# Editing a minibinder against ribonuclease H

The target is ribonuclease H from Ermolyevavirinae.

Target sequence: MLKIYTDGACRGNPGVGAWAFAVFDGWAKKGTKSAAMPHTTNNEAELTAIVKALEWAIRANLSQVEILTDSNYACQGYKTWMHGWVKKGWVTAGGTPVKNLELWKTLYNISQKINVTMTKVKGHSGDEGNELADTLCNCAIDEYELQTVVMK

Starting binder sequence: NKSKETFTLFLEDKQKFKRAIELFFKIQIQFKHKPTEETEKILDKIRKTLQRYAKVILSLLEDQ

Structure prediction before any mutation:
């Protein structure tokens, strides 16, 4: 079973951010993907990274995948909150729309097609895959901001 | 196909590195005649980004 480490980052909330993922087969790094997000939030970037990783997993024709994230928001949403949201038609207990609704709907639909294991990892723990995804986010943001300086 | 899709990811890592090289030279040319502490910080940031992308590519090649 492949492991995909995901990370989302944002400078400000909202602000410039990025998503990244890194694909591992055992100890072997198989590839990475990342992109800047000109205007996002921390939670939106984290969910986007997971959705992008799962879209890749579908294109790669995987039947199962493990997603490793340091996002408590994503883990709690996937493991617990999402079940209630689907049951109640995607509204909060107070009747307002769920935040990041379209990302959550997309994640739910993909989870019906591929067996996803969502694993919480501790950020800043020296985990190679989590550190790689974090580094890629920072690189994407730095590159984006440097692009705007040059274009000045 | 898993093998095809992992190769596609490697090509994207290569493109990130190439893009960062182009950005480095654009910044270097633009600020070549204006050496200040701020312009050196900008050049240092892109240099570090290049180093990180290169490290990723080398790591992927080692694991193939």
């Amino acid at each position: 079973m492949l492991k995909i480490y995901t990370d989302g980052a944002c400078r400000g909330n909202p602000g410039v951010g990025a998503w990244a993922f890194a694909v591992f087969d055992g100890w072997a790094k198989k590839g990475t993907k990342s992109a800047a997000m000109p205007h996002t939030t921390n939670n939106e970037a984290e969910l986007t990274a997971i959705v992008k990783a799962l879209e890749w997993a579908i294109r790669a024709n995987l039947s199962q995948v493990e997603i490793l994230t340091d996002s408590n928001y994503a883990c709690q949403g996937y493991k617990t909150w999402m079940h209630g949201w689907v049951k109640k038609g995607w509204v909060t207990a107070g009747g307002t729309p769920v935040k990041n609704l379209e990302l959550w709907k997309t994640l739910y639909n993909i989870s019906q097609k591929i067996n996803v294991t969502m694993t919480k990892v501790k950020g800043h723990s020296g985990d190679e895959g989590n550190e790689l995804a974090d580094t890629l986010c920072n690189c994407a943001i730095d590159e984006y901001e440097l692009q705007t300086v040059v274009m000045k | 196909n898993k093998s095809k899709e992992t190769f596609t990811l490697f090509l994207e890592d290569k493109q990130k590195f190439k893009r960062a090289i182009e950005l480095f030279f654009k910044i270097q040319i633009q600020f070549k005649h204006k050496p200040t502490e701020e312009t050196e910080k900008i050049l240092d940031k892109i240099r570090k980004t290049l180093q990180r992308y290169a490290k990723v590519i080398l790591s992927l090649l080692e694991d193939q």

All structures and binding effects described here are predicted by computer, not measured in the laboratory.

## Design 1: K16->H

The edit K16->H, in the binder's first helix, is expected to help binding compared with the starting design. The lysine only grazes the target's T32, K33 and S34, whereas the histidine hydrogen-bonds to both the backbone and the side chain of S34. A compact ring that can donate and accept hydrogen bonds plausibly suits this strand better than a flexible, positive chain near K33. The binder's V56 also gains contact with the target's L132. H16 is kept, and this design becomes the reference, the best so far against which each new edit is judged.

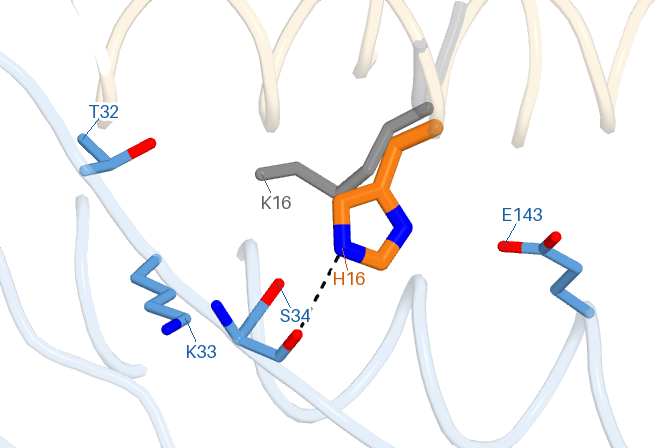
K16->H beside the target's T32, K33, S34 and E143, with the old side chain in gray, the new one in orange and target residues in blue. In every panel, a dashed line is a polar contact in that particular model; the text follows the consensus of the predictions, so the two can differ.

## Design 2: D63->K

Near the end of the binder's second helix, D63->K is expected to hurt badly. The aspartate rests against the target's A28 and K29, forming a salt bridge with K29 and a hydrogen bond to its backbone. Lysine loses these interactions and merely brushes W27 and A28. The likely cause is the charge reversal, which leaves the target's positive K29 without its acidic partner. The reference keeps D63.

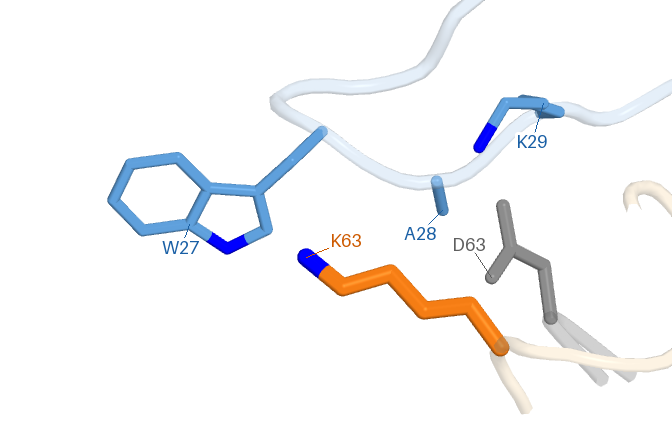
D63->K with the target's W27, A28 and K29.

## Design 3: S59->E

S59->E, one turn earlier in the same helix, is expected to make little difference. Serine hydrogen-bonds to the target's K29, while glutamate simply lies against it. An acid might seem a natural partner for that lysine, but no new salt bridge appears in the model, and the one between the binder's E12 and the target's K33 is lost. S59 stays.

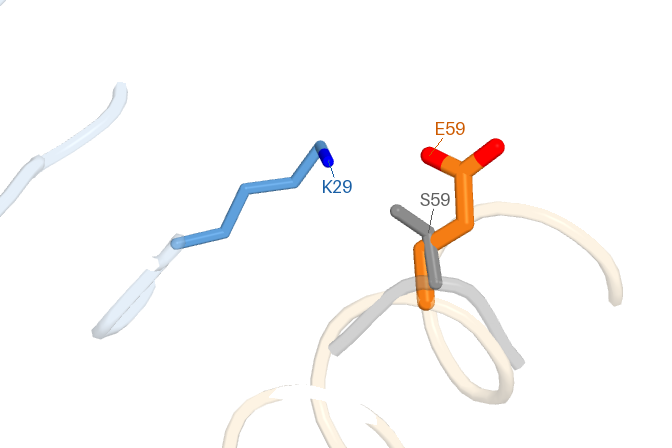
S59->E next to the target's K29.

## Design 4: D63->N

The edit D63->N in the second helix is expected to hurt. Asparagine is about the size of aspartate and still touches the target's A28, but it loses the salt bridge and the backbone hydrogen bond with K29. Because the shape changes so little, this comparison suggests that the negative charge itself matters. The edit is dropped.

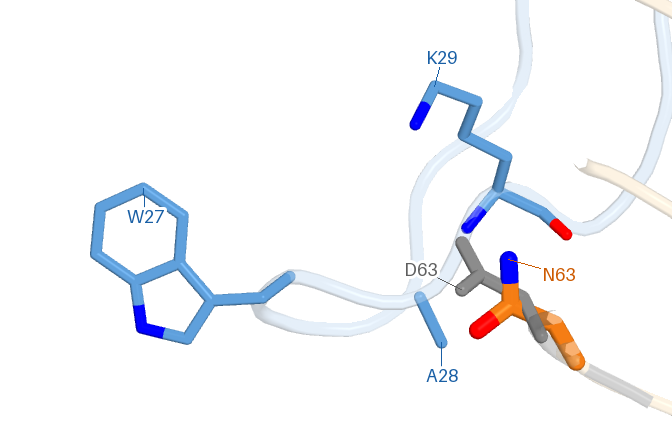
D63->N beside W27, A28 and K29 of the target.

## Design 5: D63->R

At the same binder position, D63->R is expected to hurt a great deal. Arginine finds new partners, making a hydrogen bond to the backbone of the target's W27 and a salt bridge with its E128. However, it also puts a positive charge close to the target's K29, where aspartate supplies a negative one. The order of negative, then neutral, then positive fits the idea that pairing with K29 outweighs those new contacts. The reference is unchanged.

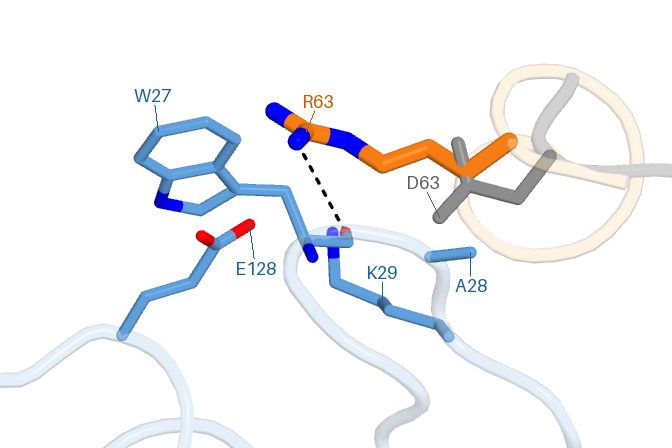
D63->R among the target's W27, A28, K29 and E128.

## Design 6: S59->G

Removing a side chain from the second helix with S59->G is expected to leave binding about the same. Glycine gives up the hydrogen bond to the target's K29 and hardly reaches that residue. Since glutamate also loses this bond at no clear cost, the serine's contribution seems small. S59 is retained.

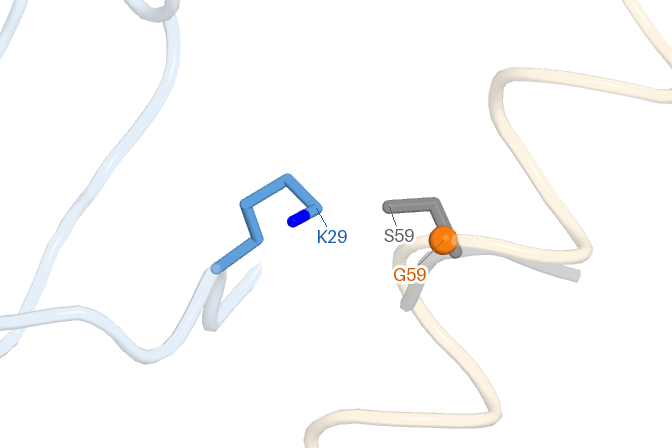
S59->G with the target's K29.

## Design 7: Y53->R

In the middle of the binder's second helix, Y53->R is expected to help. Tyrosine packs against the target's C139 and hydrogen-bonds to its E143. Arginine keeps the C139 contact and forms a salt bridge with E143, so the gain probably comes from meeting that acid with a full positive charge.

Nearby, the binder's T49 gains contact with E143, while its R19 loses a salt bridge to the same residue. The binder's H16 also loses its hydrogen bonds to the target's S34, so those bonds may not be dependable. This design, carrying H16 and R53, becomes the reference.

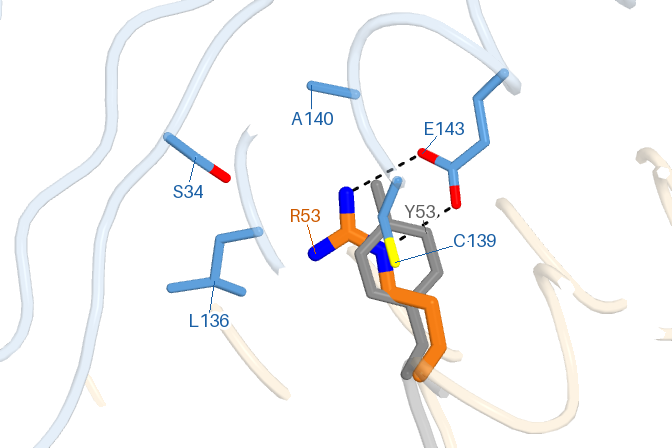
Y53->R with the target's S34, L136, C139, A140 and E143.

## Design 8: R52->K

The neighbouring binder edit R52->K is expected to have little effect. Both side chains lie against the target's T135 and C139, but only arginine forms a salt bridge with its D142. With lysine here, the binder's K45 pairs with D142 instead, which may make up for the loss. R52 remains in the reference.

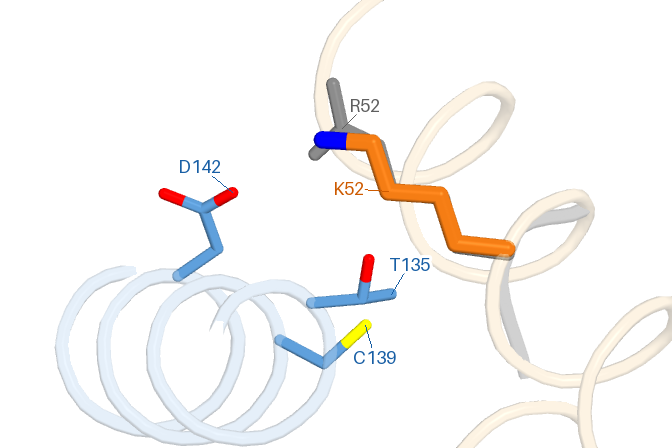
R52->K beside the target's T135, C139 and D142.

## Design 9: R53->I

R53->I, in the second helix, is expected to hurt severely. The salt bridge to the target's E143 disappears, and the short, branched isoleucine scarcely reaches its C139. The binder's T49 loses contact with C139 too. Although the binder's F24 now touches the target's E143 and L146, that packing apparently cannot replace a long side chain with a polar tip. R53 is kept.

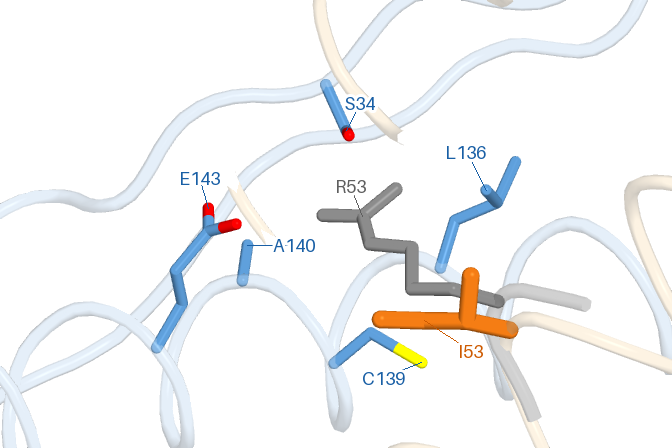
R53->I near S34, L136, C139, A140 and E143 of the target.

## Design 10: I27->M

Later in the binder's first helix, I27->M is expected to hurt substantially. Isoleucine packs against both L146 and V150 on the target's last helix, while methionine holds only V150. The binder's F31 also loses contact with the target's V149, as does its L23 with E143. Both residues are hydrophobic, so shape is the likelier explanation: the branched isoleucine seems to fit this surface better than a flexible, unbranched chain. The edit is not carried forward.

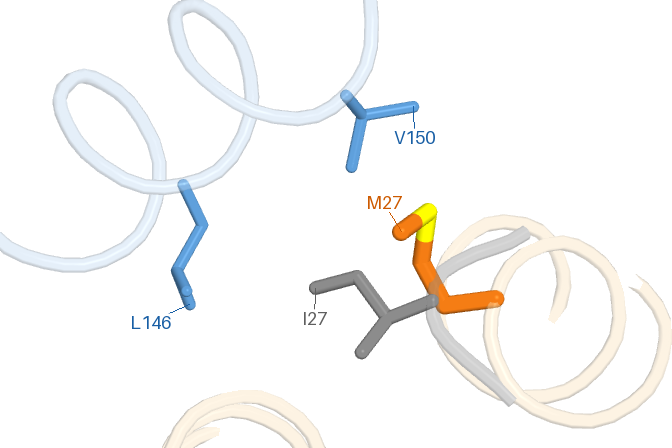
I27->M against the target's L146 and V150.

## Design 11: T6->F

With T6->F, near the start of the first helix, binding is expected to stay much as it is. Phenylalanine preserves threonine's contacts with the target's K30 and W56 and also reaches its L2. Meanwhile, the binder's K2 loses contact with that leucine, so the larger ring may only be exchanging one contact for another. The reference keeps T6.

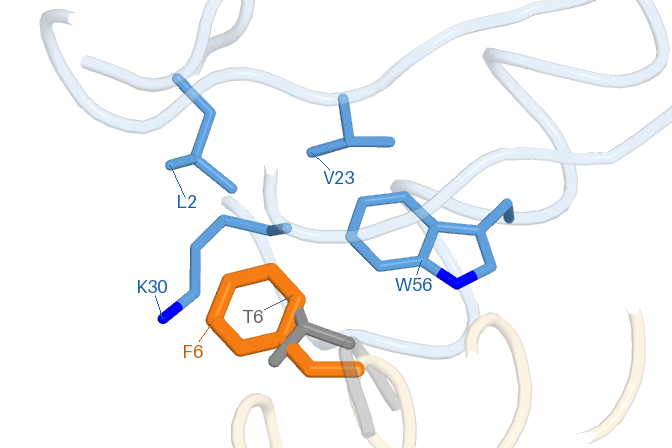
T6->F with the target's L2, V23, K30 and W56.

## Design 12: I27->Y

The first-helix edit I27->Y is expected to hurt greatly. Tyrosine touches the target's V150 and hydrogen-bonds to its backbone, but gives up isoleucine's packing against L146. The binder's L23 picks up L146 while losing E143, and its F31 again parts from the target's V149. Methionine and tyrosine share the losses at positions 27 and 31, which suggests that a close hydrophobic fit matters more here than an added hydrogen bond. I27 stays.

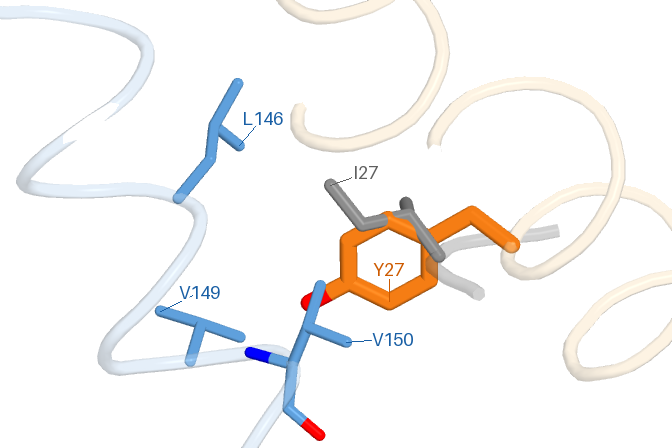
I27->Y beside the target's L146, V149 and V150.

## Design 13: K26->Q

Next door in the binder, K26->Q is expected neither to help nor to hurt appreciably. Lysine and glutamine both rest against the target's V150. Valine offers no charged partner, so the contact probably relies on the carbon portion of the side chain, which both residues supply. The reference is unchanged.

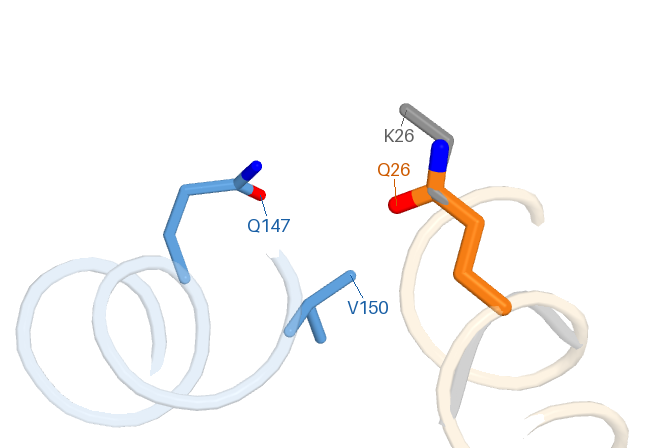
K26->Q with the target's Q147 and V150.

## Design 14: L9->I

L9->I, in the binder's first helix, is expected to hurt. Leucine nestles among the target's F21, V23, G31, K33 and W56. Isoleucine keeps all these contacts and adds T32, and the binder's Q64 gains a hydrogen bond to the backbone of the target's K29. The contacts therefore do not explain the result. One possibility is that branching closer to the backbone fits this hydrophobic site, or the binder's helix, less comfortably. L9 is retained.

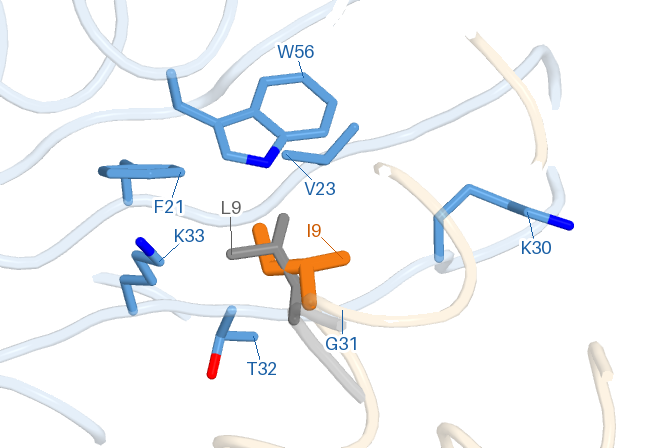
L9->I among the target's F21, V23, K30, G31, T32, K33 and W56.

## Design 15: R53->H

In the second helix, R53->H is expected to hurt considerably. Histidine loses both the packing against the target's C139 and the salt bridge to its E143, leaving only a faint touch on L136. The binder's T49 also loses E143. Histidine is shorter than arginine and usually uncharged. Reach thus appears important: tyrosine and arginine both engage C139 and E143, whereas isoleucine and histidine do not. The reference keeps R53.

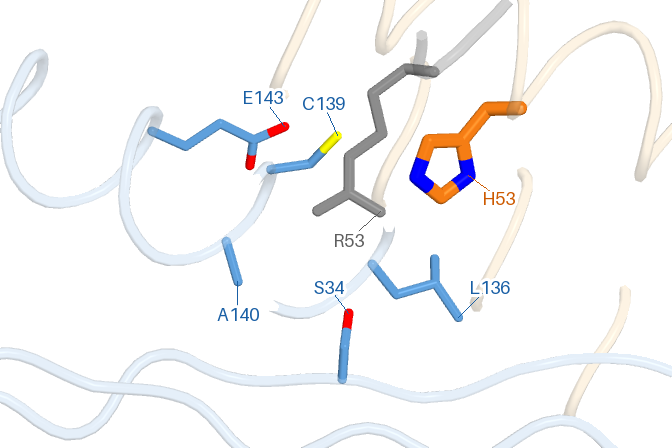
R53->H with the target's S34, L136, C139, A140 and E143.

## Design 16: Q30->K

Toward the end of the binder's first helix, Q30->K is expected to change little. Glutamine packs against the target's V150, while lysine hydrogen-bonds to the backbone of V149, V150 and K152. These bonds lie at the very end of the target chain, where competition from water may leave little net benefit. Q30 stays.

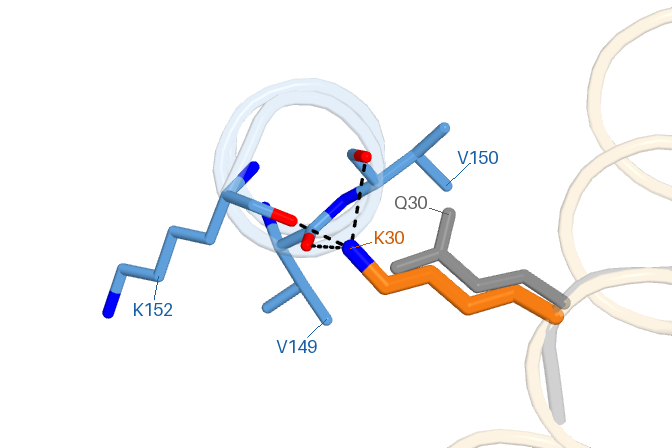
Q30->K beside the target's V149, V150 and K152.

## Design 17: E12->N

The edit E12->N in the first helix is expected to be roughly neutral. In the reference, glutamate lies against the target's K33 without forming a salt bridge. The shorter asparagine only skims the target's T32 and K33. The lost packing seems to contribute little, and E12 is left in place.

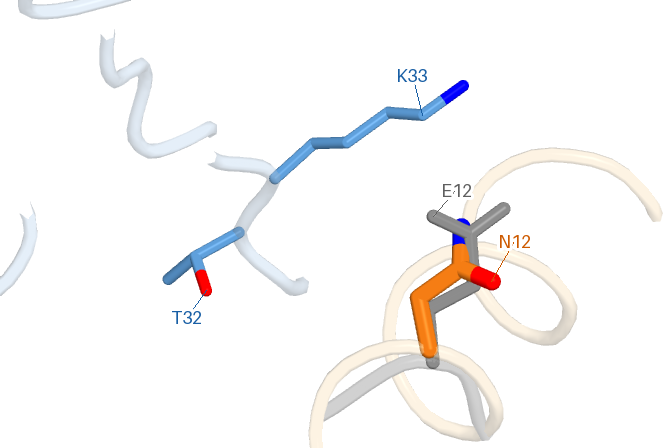
E12->N near the target's T32 and K33.

## Design 18: K26->L

Little change is expected from K26->L in the first helix. Leucine touches the target's V150 just as lysine does, and gains no other partner. With charged, polar and hydrophobic residues all faring alike, this position appears tolerant, in contrast to the binder's adjacent I27. K26 remains.

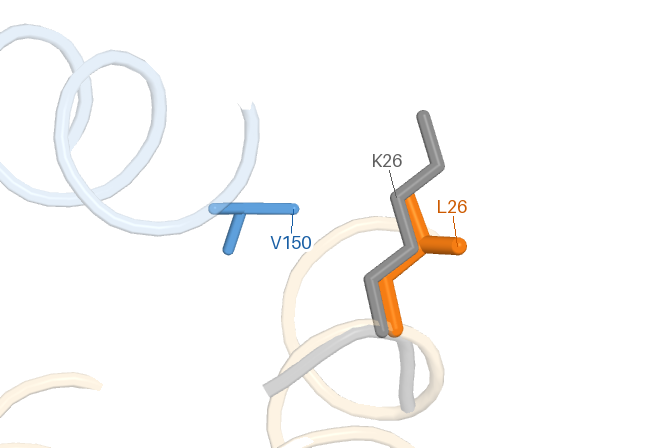
K26->L against the target's V150.

## Design 19: D13->E

Lengthening an acid in the first helix with D13->E is expected to have no clear effect. Aspartate packs against the target's T32 and hydrogen-bonds to both its side chain and its backbone. Glutamate keeps only the side-chain bond. The binder's H16 regains a hydrogen bond to the backbone of the target's S34, which may offset the loss. The edit is not adopted.

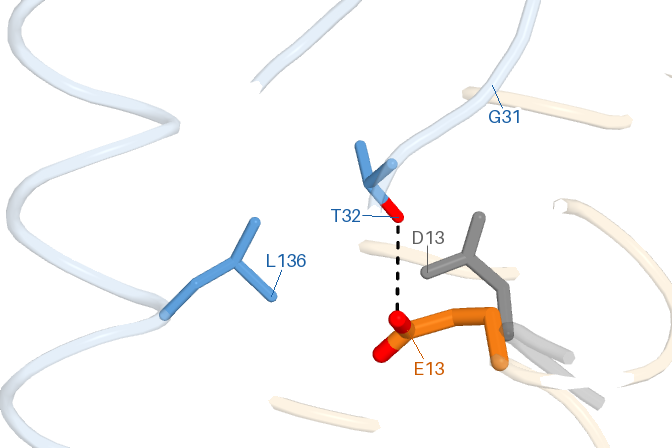
D13->E with the target's G31, T32 and L136.

## The final design

The best design overall is design 7, which carries K16->H and Y53->R. It is expected to bind much better than the starting design, and its interface is predicted with confidence.

Final binder sequence: NKSKETFTLFLEDKQHFKRAIELFFKIQIQFKHKPTEETEKILDKIRKTLQRRAKVILSLLEDQ

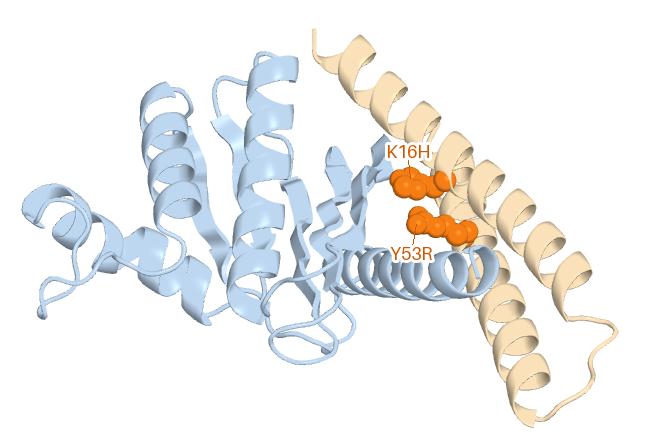
The whole final complex, with the target in pale blue, the binder in pale orange and the side chains that differ from the start as orange spheres.

## What this target wants from a binder

The predictions favor charges matched to particular partners. Binder position 63 does best with aspartate, paired with the target's K29, so avoid a neutral amide there and especially a positive residue. Position 53 favors a long side chain that packs against the target's C139 and reaches E143. Arginine is preferred to tyrosine, while the shorter isoleucine and histidine are best avoided.

The predictions also favor specific hydrophobic shapes. Position 9 prefers leucine to isoleucine in the site around the target's F21, V23 and W56. Position 27 prefers isoleucine against the target's L146 and V150, with the binder's F31 resting on V149 alongside. Methionine and tyrosine at 27 are both predicted to be costly.

Histidine is favored over lysine at binder position 16, although its hydrogen bonds to the target's S34 come and go between models and are absent from the final one. Binder positions 6, 12, 13, 26, 30, 52 and 59 tolerate the substitutions tried, without a clear predicted gain. The predictions therefore favor keeping H16 and building around the binder's L9, I27, R53 and D63.